Researcher: The target is a SpoVT-AbrB domain-containing protein from the Asgard group: MTKGDMTQARVLKIEKGGRITLPEAFVDRIGQQYGLAILVVKDGNVKLYPVDSSTVMYLKLVIEKLSKSFLEELTMVFMEVGLEDILFTSGICQAADQCFYECYFTPKQLNVEVSNLKDRLQGITGVKEVLLNEVQTSG

The starting design is a 72-residue minibinder: GSRLSKTIDVAKEVWIRLLDYIEENNLKVKEITFIVNPVGEYIEAIARAKLISDDPNAEVVIIVRRPKIEEV

Where do they meet?

Modeller: Every structure and binding outcome here is computed rather than measured. The binder's second strand pairs with a target strand through backbone hydrogen bonds to Thr89, Gly91, Cys93 and the neighbouring Ala95. The binder's first helix lies against target Leu66 and a helical surface including Lys68, Leu71, Thr75 and Phe78.

Researcher: Is binding preserved with aspartate in place of the binder's Glu31?

Modeller: Yes, predicted binding is essentially preserved. The shorter strand residue leaves target Ile92, keeps Gln94 and hydrogen-bonds to the Ala95 backbone, apparently an even trade. The starting sequence remains our working design, the baseline for each round.

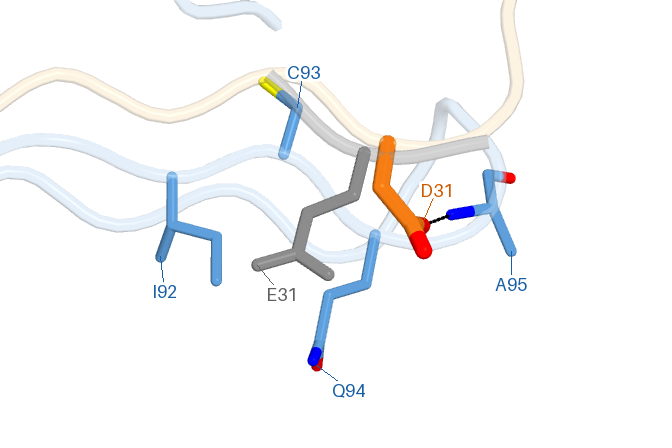
Aspartate (orange) in place of binder Glu31 (gray), with target Ile92, Cys93, Gln94 and Ala95 (blue). Here and below, any dashes link polar atoms that lie close in one sampled model; the discussion ignores those that don't recur across predictions.

Researcher: What consequence does proline in place of Arg3 have?

Modeller: Hardly any for predicted binding. Neither residue makes lasting contact with the target from this spot in the first strand. The working design keeps arginine.

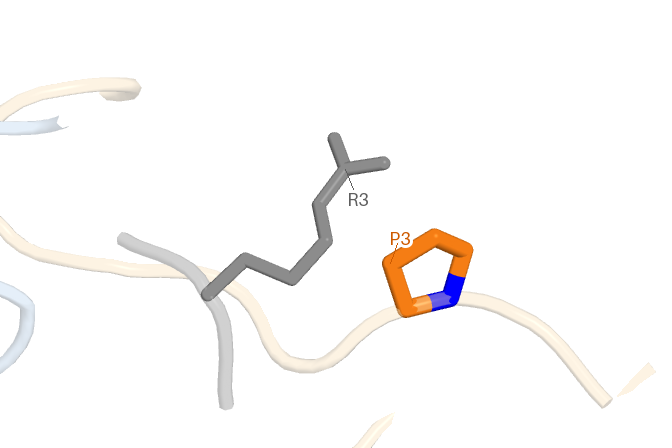
Proline in place of binder Arg3, with the old binder laid onto the new pose and no target residue near enough to draw.

Researcher: Is phenylalanine in place of Ile32 bad news?

Modeller: Neither good nor bad, as modelled. Both strand residues rest against target Cys93 and pair with its backbone, so the ring seems to add nothing. Isoleucine stays.

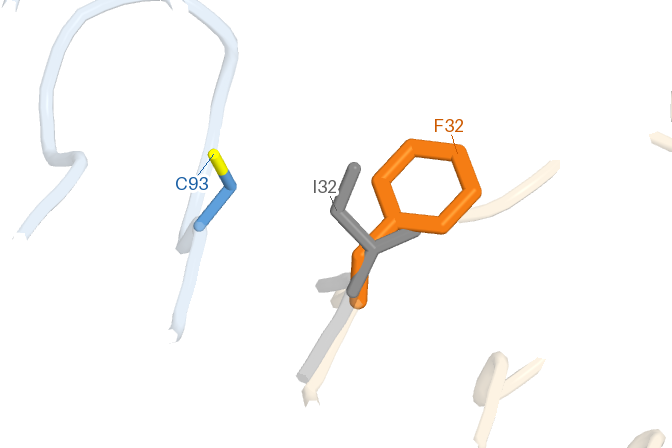
Phenylalanine in place of binder Ile32, with target Cys93.

Researcher: What's the likely effect of asparagine in place of Leu19?

Modeller: No real change is predicted. This helix position loses its contact with target Ser67, while binder Trp15 picks up target Cys93, perhaps compensating. The mutation isn't carried forward.

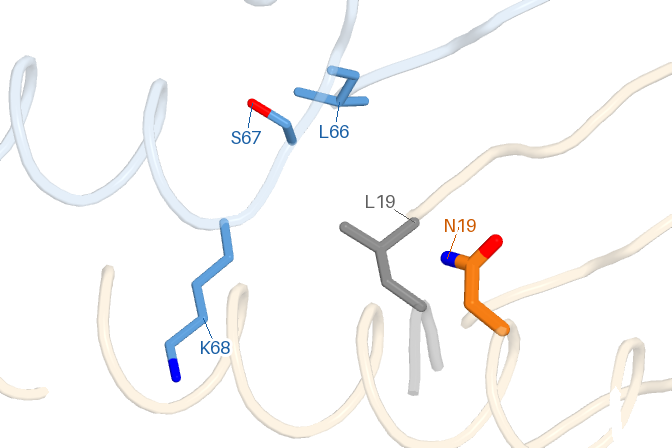
Asparagine in place of binder Leu19, with target Leu66, Ser67 and Lys68.

Researcher: Say we put methionine in place of Asp20, isoleucine in place of Val36 and valine in place of Pro38. Gain, loss or no real change?

Modeller: A large predicted loss, so none is kept. In the working design, Asp20 on the helix forms a salt bridge with target Lys68, while on the strand Val36 pairs with target Thr89 and Pro38 touches target Tyr49. The variant can't be placed reliably on the target, so its contacts are unknown, and no single mutation can be blamed.

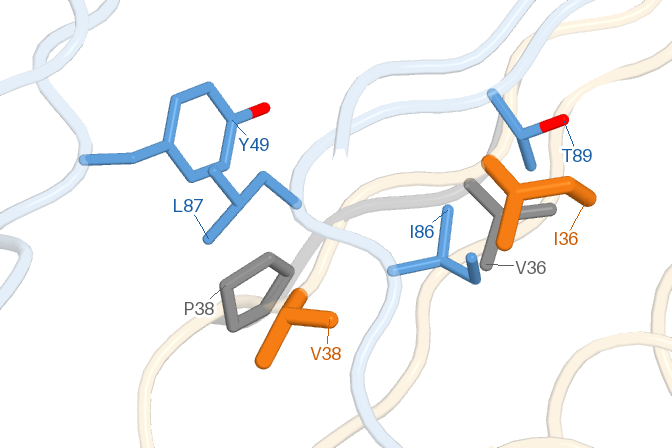
Isoleucine in place of binder Val36 and valine in place of Pro38, with target Tyr49, Ile86, Leu87 and Thr89.

Researcher: Is binding preserved with alanine in place of Ile16?

Modeller: Preserved and improved, in the prediction. Alanine still touches target Lys68. One helical turn away, binder Lys12 gains a salt bridge with target Glu72, and binder Thr7 now meets target Thr89. Less bulk may let the helix settle better. This becomes the working design.

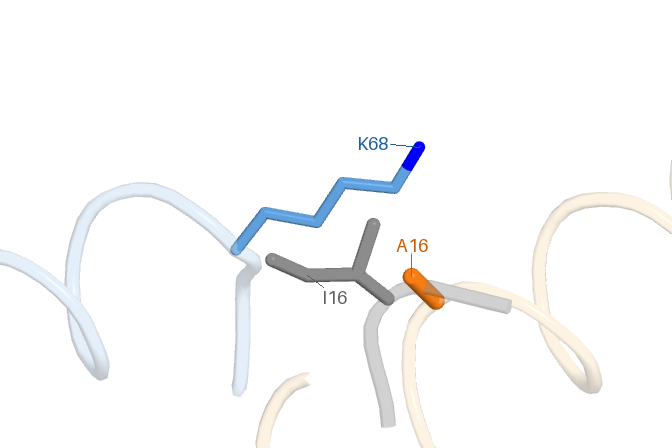
Alanine in place of binder Ile16, with target Lys68.

Researcher: What does glutamate in place of Asn37 do to binding?

Modeller: Predicted binding becomes stronger. This strand position still lies against target Tyr49 and Phe88, but adds a hydrogen bond to Tyr49 and a salt bridge with target Lys47. A longer, negatively charged side chain plausibly suits that hydroxyl and positive charge. Glu37 joins the working design.

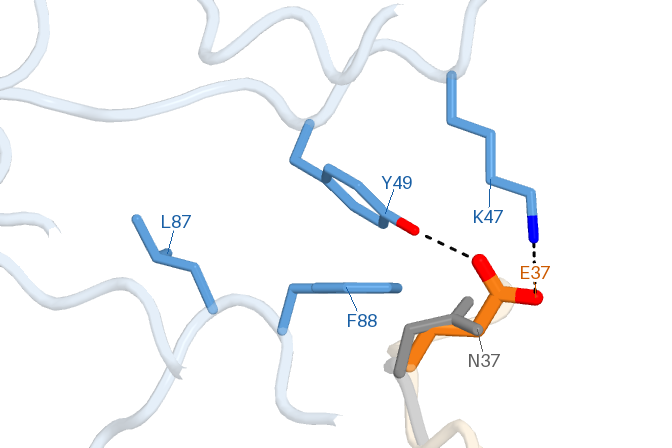
Glutamate in place of binder Asn37, with target Lys47, Tyr49, Leu87 and Phe88.

Researcher: Is tryptophan in place of Phe34 bad news?

Modeller: Yes, very bad news for predicted binding. This central strand position keeps its target partners, Leu66, Thr89, Ser90, Gly91 and Tyr101. Elsewhere, binder Ile8 loses target Tyr101, binder Leu19 loses target Lys68, and binder Glu31 loses a hydrogen bond to target Gln94. In these surroundings, the bigger ring may push its neighbours out of position. The working design is unchanged.

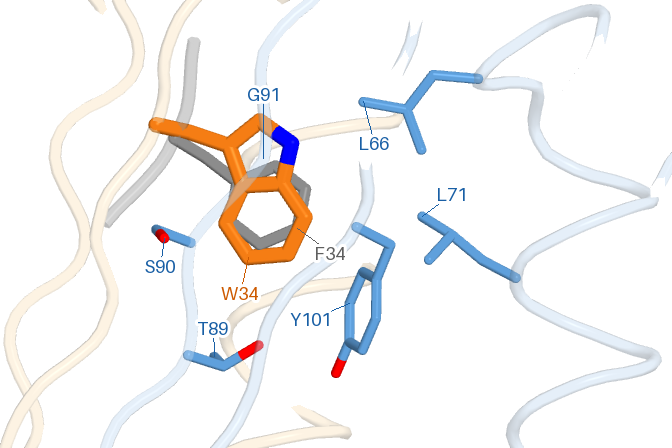
Tryptophan in place of binder Phe34, with target Leu66, Leu71, Thr89, Ser90, Gly91 and Tyr101.

Researcher: What's the likely effect of glutamine in place of Ala11?

Modeller: A large loss is expected. The helix alanine only grazes target Leu71 and Thr89. Glutamine hydrogen-bonds to target Thr89 and Tyr101, but binder Thr7 and Ile8 lose their contacts with those residues, and binder Trp15 loses its hydrogen bond to the target's Leu66 backbone. The space is probably too tight for glutamine. Alanine stays.

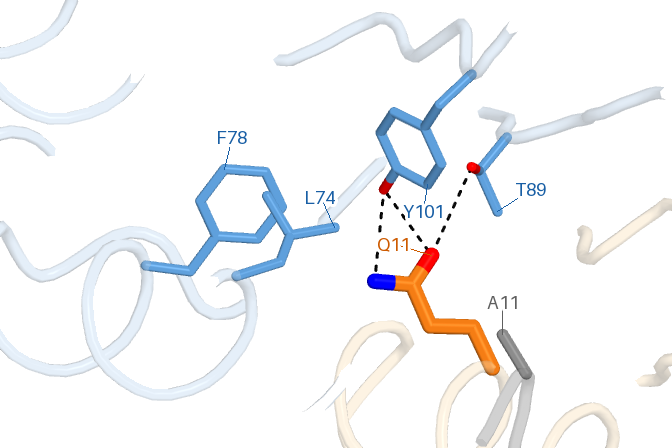
Glutamine in place of binder Ala11, with target Leu74, Phe78, Thr89 and Tyr101.

Researcher: Suppose we put glutamate in place of Ala16. Gain, loss or no real change?

Modeller: A large computed loss. Glutamate still touches target Lys68 but sits near the negative target Glu72, whose salt bridge with binder Lys12 disappears. Charge repulsion is a likely contributor, and the mutation is dropped.

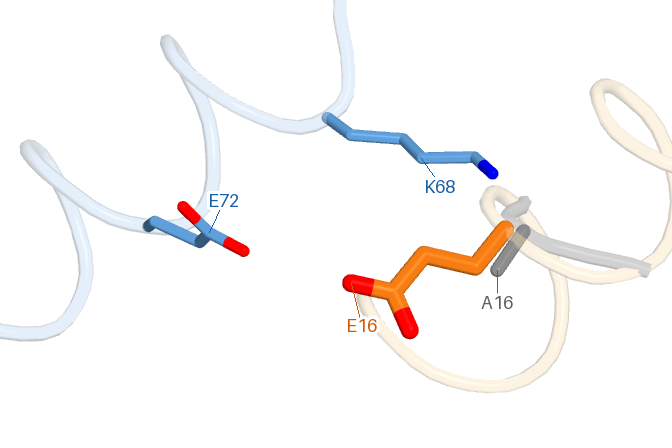
Glutamate in place of binder Ala16, with target Lys68 and Glu72.

Researcher: Is binding preserved with threonine in place of Ala16?

Modeller: No, predicted binding is reduced, so alanine stays. Target Lys68 remains in contact and binder Ile8 gains target Phe78, so the contacts don't explain the loss.

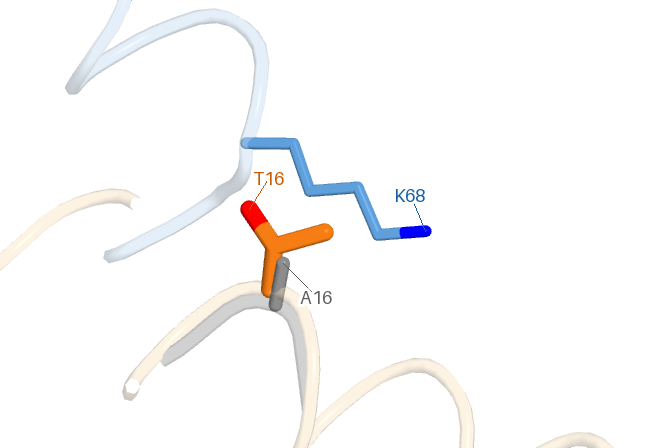
Threonine in place of binder Ala16, with target Lys68.

Researcher: What follows from combining valine in place of Ser5, leucine in place of Trp15 and tryptophan in place of Phe34?

Modeller: Modelled binding becomes stronger, and all three enter the working design. Loop position 5 has no lasting target contact either way. On the helix, Leu15 keeps target Leu66 and Leu71 but gives up the hydrogen bond to Leu66. Binder Trp34 leaves target Thr89 and reaches Ile92 and Cys93, while binder Thr7 gains hydrogen bonds to target Glu84 and Asp85.

Trp34 alone fared much worse, so its effect depends on its company. Binder positions 15 and 34 both touch target Leu66, suggesting that the smaller leucine makes room for the larger ring, though this round can't assign individual credit.

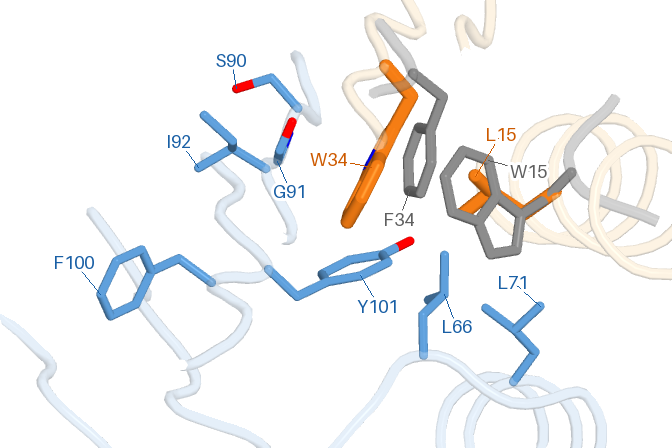
Tryptophan in place of binder Phe34 and leucine in place of Trp15, with target Leu66, Leu71, Ser90, Gly91, Ile92, Phe100 and Tyr101.

Researcher: In this working design, is threonine in place of Ala16 bad news?

Modeller: Neither good nor bad, the prediction says. Both residues touch target Lys68, and alanine stays. The same mutation hurt earlier, so the repacked interface may be more tolerant here, though the contacts don't show why.

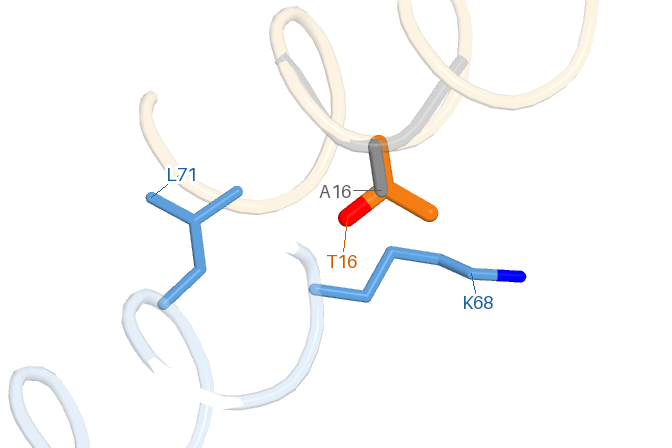
Threonine in place of binder Ala16, with target Lys68 and Leu71.

Researcher: What's the likely effect of histidine in place of Trp34?

Modeller: A large loss in predicted binding. Histidine keeps the strand pairing and adds a hydrogen bond to the target's Gly91 backbone, but loses target Leu66, Ile92 and Cys93. A smaller, more polar ring probably covers this largely nonpolar patch poorly. Tryptophan stays.

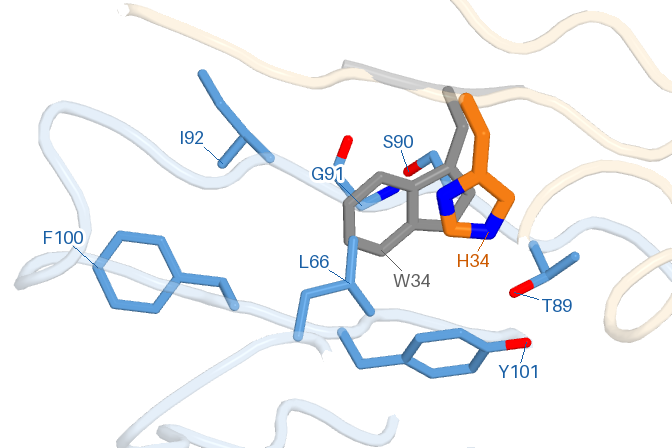
Histidine in place of binder Trp34, with target Leu66, Thr89, Ser90, Gly91, Ile92, Phe100 and Tyr101.

Researcher: Say we put glutamine in place of Lys6, glycine in place of Asp9 and serine in place of Leu19. Gain, loss or no real change?

Modeller: A large predicted loss, so none is kept. Loop position 6 lets go of target Glu84. On the helix, position 9 loses its faint contact with target Thr75 and Met79, and position 19 leaves target Leu66 and Ser67. Binder Thr7 also loses its hydrogen bonds to target Glu84 and Asp85. Glycine may loosen the helix too, but the three effects can't be separated.

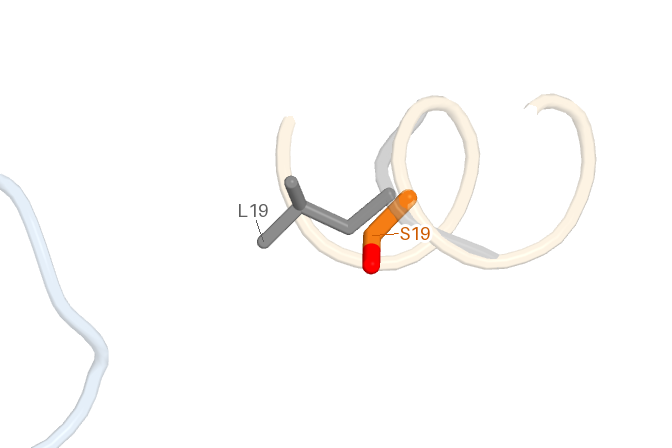
Serine in place of binder Leu19, with the old binder laid onto the new pose and no target residue near enough to draw.

Researcher: Is binding preserved with glycine in place of Ala16?

Modeller: Yes, essentially preserved, as computed. Glycine leaves target Lys68 and just brushes Leu71, while binder Asp20 settles against that lysine, perhaps making up the difference. Alanine stays.

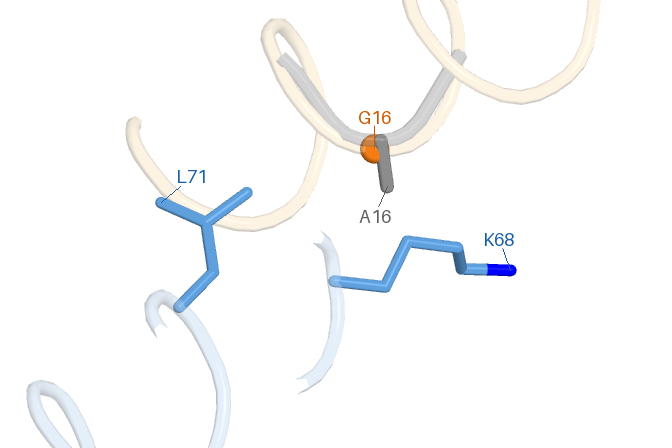
Glycine in place of binder Ala16, with target Lys68 and Leu71.

Researcher: Which design comes out best overall?

Modeller: The one carrying Val5, Leu15, Ala16, Trp34 and Glu37, predicted to bind far better than the start, with a confidently modelled interface: GSRLVKTIDVAKEVLARLLDYIEENNLKVKEITWIVEPVGEYIEAIARAKLISDDPNAEVVIIVRRPKIEEV

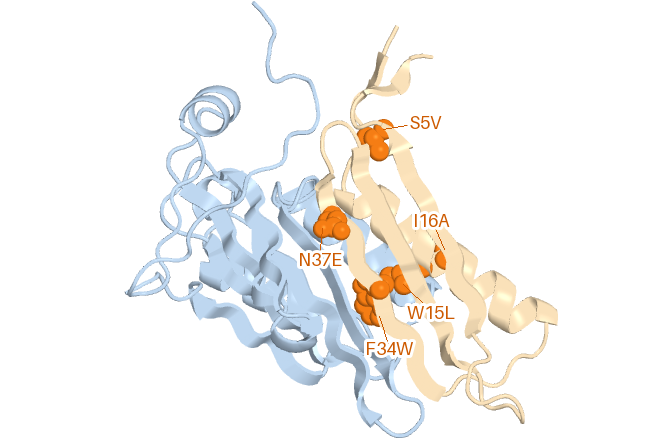
The final complex, with the target pale blue, the binder pale orange and side chains that differ from the start as orange spheres.

Researcher: What does this target want from a binder?

Modeller: The predictions favor a strand whose positions 30, 32, 34 and 36 pair with the target's backbone. Binder position 34 does best with a large aromatic side chain, with tryptophan favored only alongside Leu15 and Val5. Position 37 favors glutamate facing target Lys47 and Tyr49.

On the binder's helix, they favor Thr7 hydrogen-bonding to the target's Glu84 to Ile86 loop, nonpolar side chains at 8 and 15, and small ones at 11 and 16. Binder Lys12 and Asp20 supply opposite charges for target Glu72 and Lys68.

They argue against glutamine at binder position 11, a negative charge at 16, histidine at 34, and tryptophan at both 15 and 34. An extra hydrogen bond doesn't rescue predicted binding when the packing around it is lost.